Interface mutations in a minibinder against a MOSC domain-containing protein

The target was a MOSC domain-containing protein from Sphingomonadales, or possibly one domain of it: MTGRLLGIARHARPRAPMETVDRVSVTRPLGIQGDHRGAVKPGGRGRRQVTVITRAAWETAMAVLGANELHWSVRRANLLVDGIELPKEPGARLCFAGGVVLEVTGECDPCSRMDDIAPGLMQALTPDWRGGINTRVLAEGDLAIGDEVRIELA

The starting design was a minibinder of 86 residues: GPNFDFDFSGVSLPPDISSPEFLRELRRVAQRNIARILREQDLTPEEMDEMLRWFASLFAEDQGISVEFEDHIYEVAEQELRKLLQ

Predicted starting complex, target first:
């Protein structure tokens, strides 16, 4: 089963708006280049380096709100993928055409700050892991919009 | 780079991140860790910013707080740092 990478977002500093880019490098110590959150910190396990949401999950959340004009990056996730269902099993892998491999570490649950963006957004993102997954970088490489992505179970 | 070695032991967060009790506990934990680190190390402004970013990320991970809340934790920690530098 093969999907596609539709979007890449990052932010260089806390509280900065998410910036979308067409391509980026990914390393194990830093995660997505230019994303301040992705760096592994001393004393941390680096389990939340890259966050991933699907187009289907975002569109479902927008349909629940009746708000189909919000850009997916307001979720503040790093990657938007399409054509796959995200694995919920820790240790499952997302393998991208440019060599990047991300290991699923858990659910990226929404919090009530989503409601500052739109009323009800947290609840719209809560069911069925619509808020996405957290991952860590297992293999380095490059990401580009349009890249194929496949799931590899643990 | 600097070693911040945060201590998150004894933290008791209420489940509602919007509650005054949550904020009070977050401020307490931030203040204690930042005050200790400032006593132990001379930090440049850049290193202080790293400390705040590492605190936010590591505290959120330790307490199971959503990644999207990390920037708010950063803001609270930044406010505590400013108080300590006055």
């Amino acid at each position: 089963m093969t999907g596609r990478l539709l979007g890449i977002a990052r932010h260089a500093r806390p509280r900065a708006p998410m910036e979308t880019v067409d391509r980026v490098s990914v390393t194990r110590p830093l995660g997505i280049q230019g994303d301040h959150r992705g760096a592994v910190k001393p004393g941390g396990r680096g389990r939340r380096q890259v966050t991933v949401i699907t187009r289907a999950a975002w569109e479902t959340a927008m349909a629940v709100l009746g708000a189909n004009e919000l850009h997916w990056s307001v979720r503040r996730a790093n990657l938007l993928v399409d054509g796959i269902e995200l694995p919920k099993e820790p240790g499952a892998r997302l393998c991208f055409a440019g060599g990047v491999v991300l290991e699923v570490t858990g659910e990226c649950d929404p919090c009530s700050r989503m409601d500052d963006i739109a009323p009800g957004l947290m609840q719209a993102l809560t069911p069925d892991w619509r808020g996405g997954i957290n991952t860590r970088v297992l293999a380095e490489g490059d990401l580009a919009i349009g890249d194929e992505v496949r799931i590899e179970l643990a | 780079g600097p070693n911040f070695d945060f201590d998150f032991s004894g933290v008791s967060l209420p489940p509602d991140i919007s509650s005054p009790e949550f904020l009070r506990e977050l401020r307490r934990v931030a203040q204690r860790n930042i005050a200790r680190i400032l006593r132990e190390q001379d930090l440049t402004p850049e290193e202080m910013d790293e400390m705040l970013r590492w605190f936010a990320s590591l505290f959120a991970e330790d307490q199971g707080i959503s990644v999207e809340f990390e920037d708010h934790i950063y803001e609270v920690a930044e406010q505590e740092l400013r108080k300590l530098l006055q």

The target site lay mostly in loops and was rich in basic side chains. It took in H11 to R15, H36 to R48, R75 and R76, and C108 to M114. The binder met it chiefly with its second and third helices and the loop between them. All effects on binding described here, like the structures themselves, came from computational prediction and were not measured in a laboratory. Each trial was built on, and compared with, the best design so far, called the baseline.

1. Taken alone, the variant with D to K at position 71 may well have bound far less tightly than the baseline, according to the prediction. In the binder's third helix, D71 had formed a salt bridge with target R76 and hydrogen bonds to target H11 and the R15 backbone. With lysine, the binder could not be placed reliably, plausibly because a positive charge now faced arginines. D71 was retained.

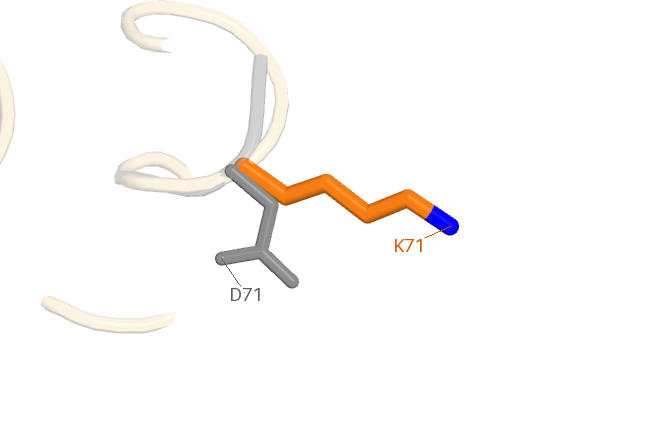
D to K at position 71, with the old binder overlaid on the new pose, the old side chain gray and the new one orange; target residues, blue in close-ups, lie too far away to be drawn. Each close-up shows one of several predicted models, with close polar atoms joined by dashes; the description keeps to bonds found in a majority of the models.

2. E to Q at position 61 likely made the design a far looser binder in the model, and it was not kept. E61, in the binder's second helix, had only grazed the target loop from G44 to R48, yet the variant had no dependable pose. Such light contact hardly explained the loss, although glutamine would have removed a longer-range attraction to the loop's arginines.

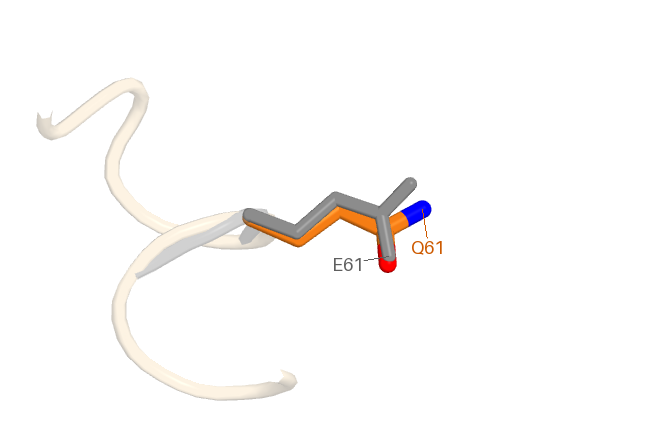
E to Q at position 61, with the old binder overlaid on the new pose.

3. For F to Y at position 69, the model expected binding to rise. Both rings, on the binder's third helix, rested against target C111 and R113. A hydroxyl may have suited the polar surroundings of the arginine, but no new contact at this position accounted for the gain. Y69 entered the baseline.

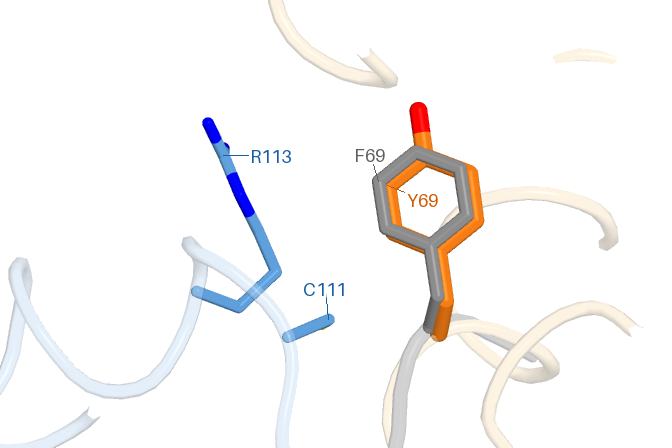
F to Y at position 69, with target C111 and R113.

4. With V to E at position 67 and Y to D at position 69, predicted affinity was severely compromised. At the start of the binder's third helix, V67 had lain against target R37 and R48, and Y69 against target C111 and R113. No credible complex emerged with the two acids, suggesting that negative charge could not replace packing, even beside arginines. Their effects could not be separated, and both were dropped.

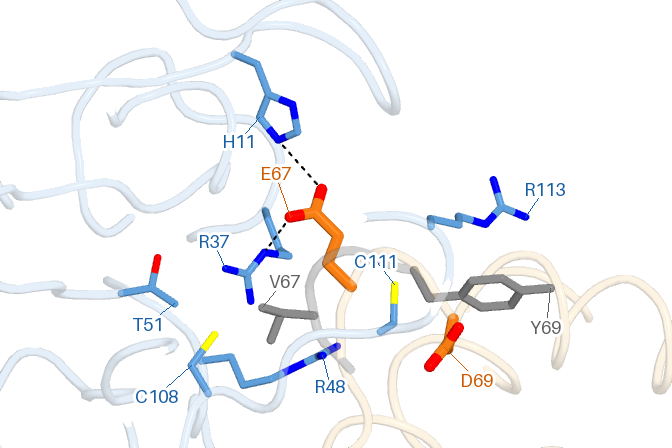
V to E at position 67 and Y to D at position 69, with target residues including R37, R48, C111 and R113.

5. The variant with E to S at position 61 and E to N at position 68 was predicted to bind far less tightly than the baseline. Binder E61 had by now been hydrogen-bonded to the backbone of target R45, while E68, in the third helix, had paired with target R75 and touched P110, C111 and M114. The variant's placement was uncertain. Losing either acid could have been responsible, and the baseline stood.

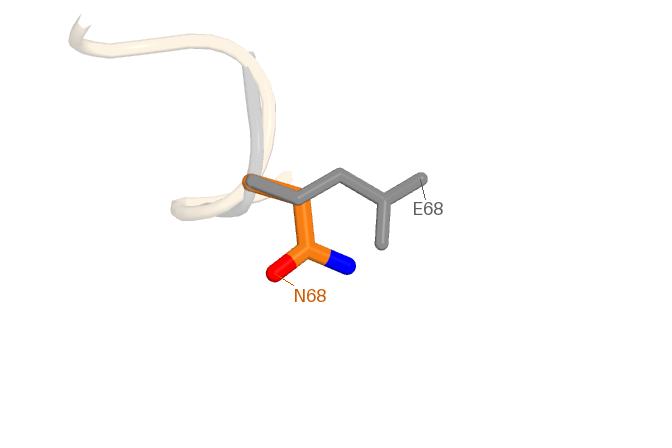
E to N at position 68, with the old binder overlaid on the new pose.

6. I to R at position 65 likely produced a much looser binder, as modelled, and was discarded. In the binder's connecting loop, I65 had made a backbone hydrogen bond to target R48. Arginine could in principle have kept that bond, so the lack of a reliable pose may have reflected repulsion from the target's arginines or a change in loop shape.

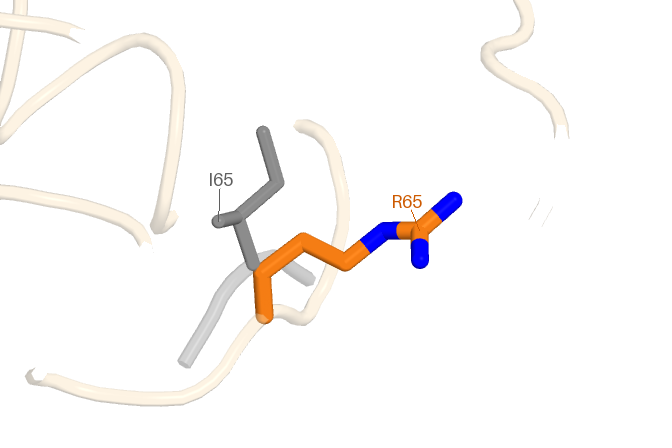
I to R at position 65 of the binder.

7. For E to D at position 61 with Y to S at position 69, the model expected binding to fall steeply, and it settled on no trustworthy arrangement. Aspartate kept the charge but may have been too short to reach target R45, while serine lacked the ring that had covered target C111 and R113. Neither mutation was tested alone, and neither was carried forward.

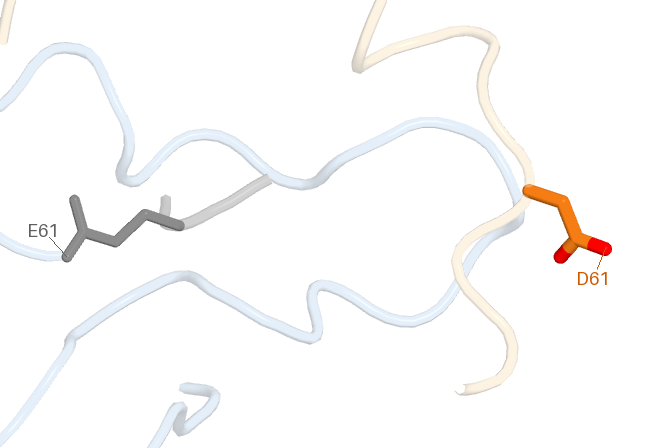
E to D at position 61, with the old binder overlaid on the new pose.

8. With V to A at position 67, computed affinity was badly compromised. The binder's valine had fitted against target R37 and R48, and trimming it to alanine left the binding mode unresolved. Since no charge changed, the branched side chain probably supplied necessary nonpolar bulk beside the arginines. V67 stayed.

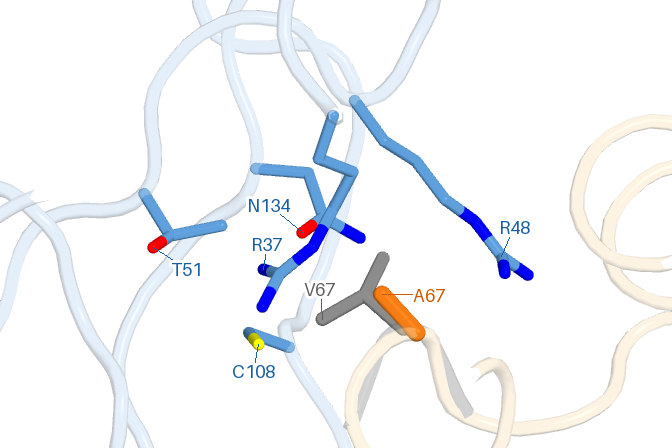
V to A at position 67, with target R37, R48, T51, C108 and N134.

9. Taken together, A to Q at position 60 and E to Q at position 75 may well have left the design far weaker than the baseline in predicted binding. A60, in the binder's second helix, had just brushed target R48, and E75, in the third, had formed a salt bridge with target R15. The variant could not be positioned with confidence and was set aside. Crowding at the first position, lost charge at the second, or both could have been the cause.

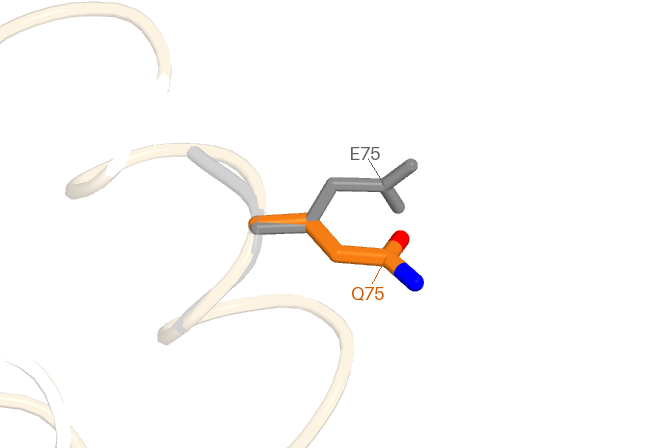
E to Q at position 75, with the old binder overlaid on the new pose.

10. E to D at position 68 likely made the design a tighter binder than the baseline, by the model's estimate. Aspartate preserved the salt bridge to target R75 and the contact with M114, but gave up packing against target P110 and C111 and a hydrogen bond to the C111 backbone. The shorter acid may have held the same charge pair with less crowding, though the contacts alone did not explain the gain. D68 joined Y69 in the baseline.

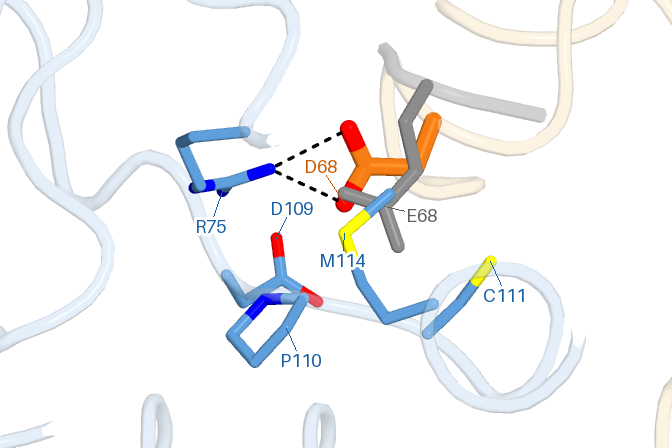
E to D at position 68, with target R75, D109, P110, C111 and M114.

11. For V to P at position 67, the model expected binding to fall sharply. Proline still touched target R48 but exchanged R37 for C108, while binder S66 gained contact with target D109 and binder D68 a hydrogen bond to the target C111 backbone. These additions apparently could not offset the lost packing or proline's constraint on the backbone, and valine was kept.

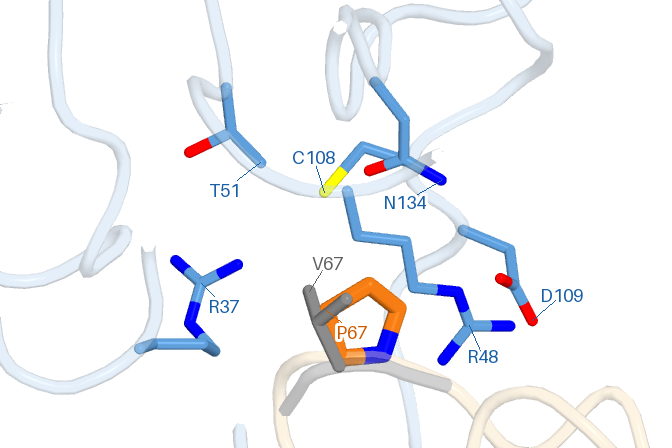
V to P at position 67, with target residues including R37, R48, C108 and D109.

12. With Y to L at position 74, predicted affinity was essentially unaltered. Leucine, in the binder's third helix, maintained the tyrosine's contact with target P14 and also reached R15, so an aromatic ring seemed unnecessary. Elsewhere, binder D71 lost its hydrogen bonds to target H11 and H36, and binder R53 no longer lay close to the like charge of target R13, changes that may have offset each other. The baseline kept Y74.

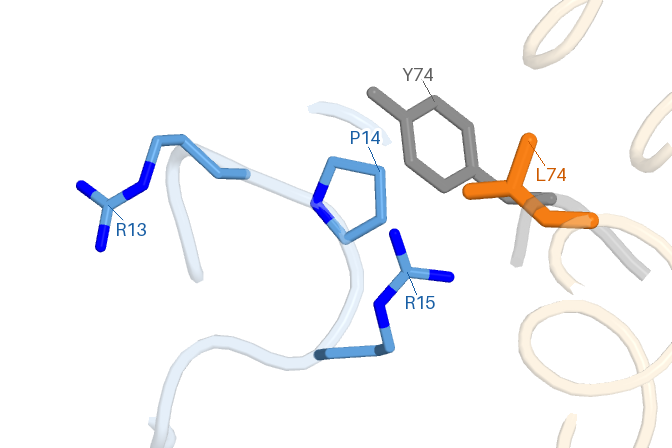
Y to L at position 74, with target R13, P14 and R15.

13. Taken alone, the variant with A to E at position 60 was computed to bind far less tightly than the baseline. The new glutamate formed salt bridges with target R37 and R48, but binder E70 lost its own bridge to R48, and binder D71 its bonds to the target histidines. The added acid may have competed with E70 for an arginine that was already engaged. Alanine remained.

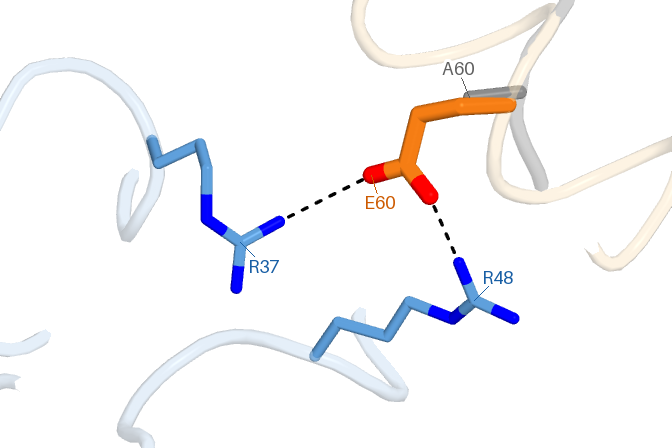
A to E at position 60, with target R37 and R48.

14. I to T at position 17 with D to W at position 71 likely gave a far looser binder in the prediction. I17, in an early binder loop, had leaned on target C111, whereas threonine only skimmed target S112. Tryptophan stayed against target P14 and R15 but lost all the aspartate's polar contacts, including the bridge to target R76. That loss was consistent with the first trial, although the threonine may also have contributed. Both mutations were rejected.

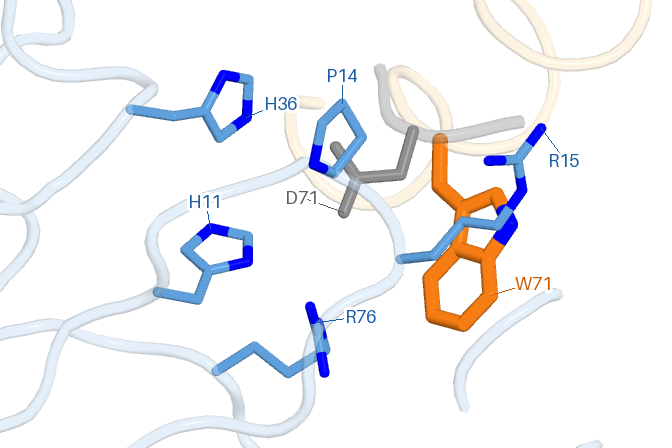
D to W at position 71, with target H11, P14, R15, H36 and R76.

15. For E to L at position 61 with V to A at position 67, the model expected a large fall in binding and offered no convincing pose. In this baseline, binder E61 had hydrogen-bonded to the backbone of target R45, G46 and R47, which a leucine side chain could not do. The alanine had already been very costly alone, so the leucine's share was unknown. The baseline was unchanged.

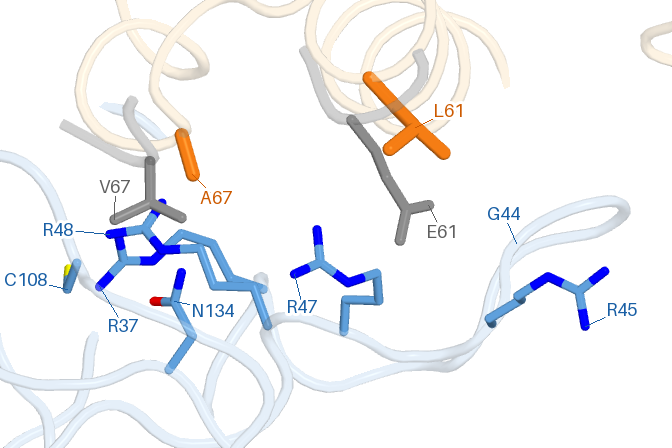
V to A at position 67 and E to L at position 61, with target residues including R37, R45, R47 and R48.

16. With E to Q at position 70, modelled affinity was heavily compromised. Glutamine, in the binder's third helix, still lay against target R37, but the salt bridge to target R48 was gone. As the two side chains were similar in size, charge was the probable cause, in keeping with the loss of the same bridge in trial 13. E70 was retained.

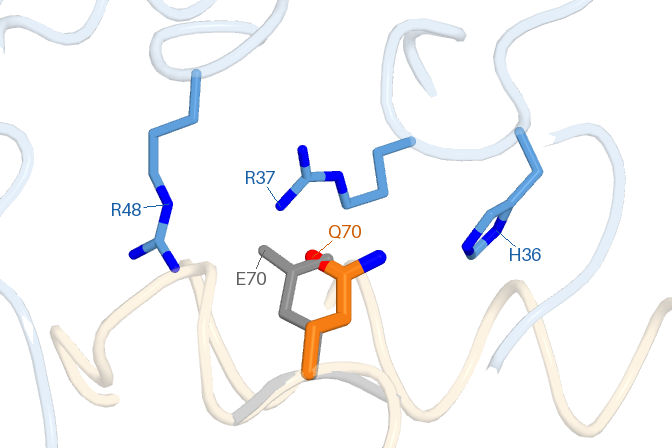
E to Q at position 70, with target H36, R37 and R48.

17. The variant with S to D at position 18 and R to I at position 53 may well have bound more tightly than the baseline, according to the model. S18, in the early binder loop, had made no consistent contact, whereas aspartate hydrogen-bonded to target S112 and paired with target R113. In the second helix, isoleucine kept the contact with target P14 while removing a positive charge near target R13. Either change could have helped, and the gain came although binder D71 lost its histidine bonds and binder H72 its contact with target R113. Both mutations were carried forward.

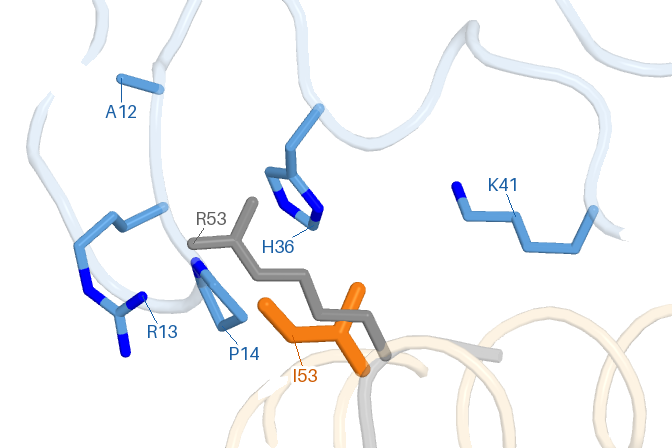
R to I at position 53, with target A12, R13, P14, H36 and K41.

18. L to K at position 58 with Y to R at position 74 likely made the design a much looser binder, as computed. Lysine, in the binder's second helix, remained against target K41 and added a hydrogen bond to the P42 backbone. Arginine still touched target P14 but lacked the hydrogen bond to target R13 that Y74 had made in this baseline, and binder E61 lost its bond to the target R45 backbone. Repulsion from the basic site was plausible for either mutation, and neither was adopted.

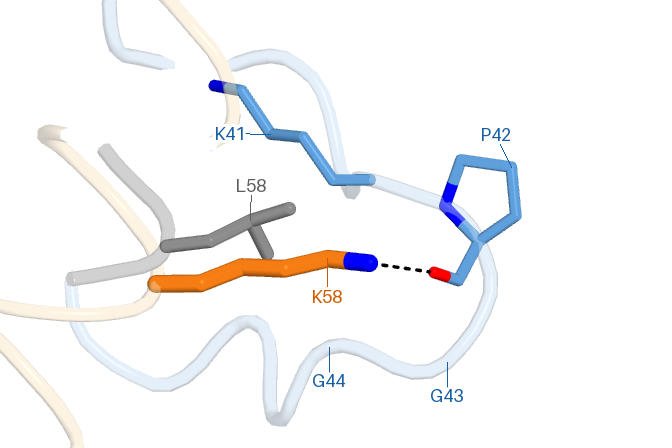
L to K at position 58, with target K41, P42, G43 and G44.

The best design overall was that of trial 17, which differed from the start by D18, I53, D68 and Y69. It was predicted to bind far better than the starting design, through a confidently modelled interface.

Its sequence was: GPNFDFDFSGVSLPPDIDSPEFLRELRRVAQRNIARILREQDLTPEEMDEMLIWFASLFAEDQGISVDYEDHIYEVAEQELRKLLQ

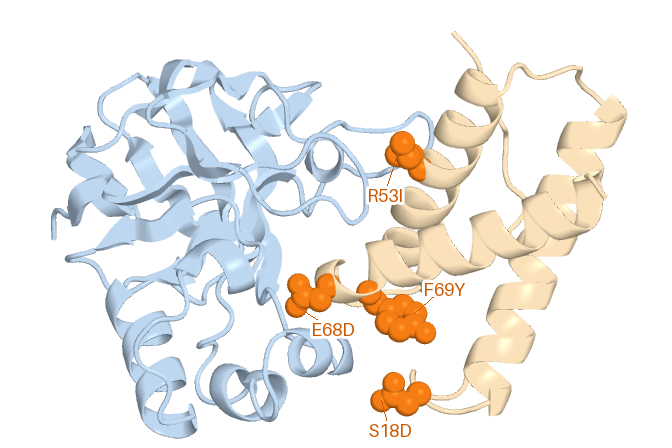
The final complex, with the target pale blue, the binder pale orange and the side chains that differ from the start as orange spheres.

Against this target, the predictions favored precisely placed acids on the binder: E61 at the backbone of target R45 to R47, D68 at target R75, E70 at target R48 and D71 at target R76. Aspartate was preferred to glutamate at position 68. They also favored packing among those charges, with valine at position 67 against target R37 and R48, and tyrosine at position 69 against target C111 and R113. An acid at position 18 and a nonpolar residue at position 53 were favored as a pair, while position 74 accepted either tyrosine or leucine against target P14.

The predictions disfavored added positive charge at binder positions 65 and 71, or at 58 and 74 together, as well as amides in place of E61 or E70 and alanine or proline in place of V67. Nor was every extra acid welcome: at position 60, they preferred a small alanine to a glutamate whose new salt bridges came at the expense of an existing one.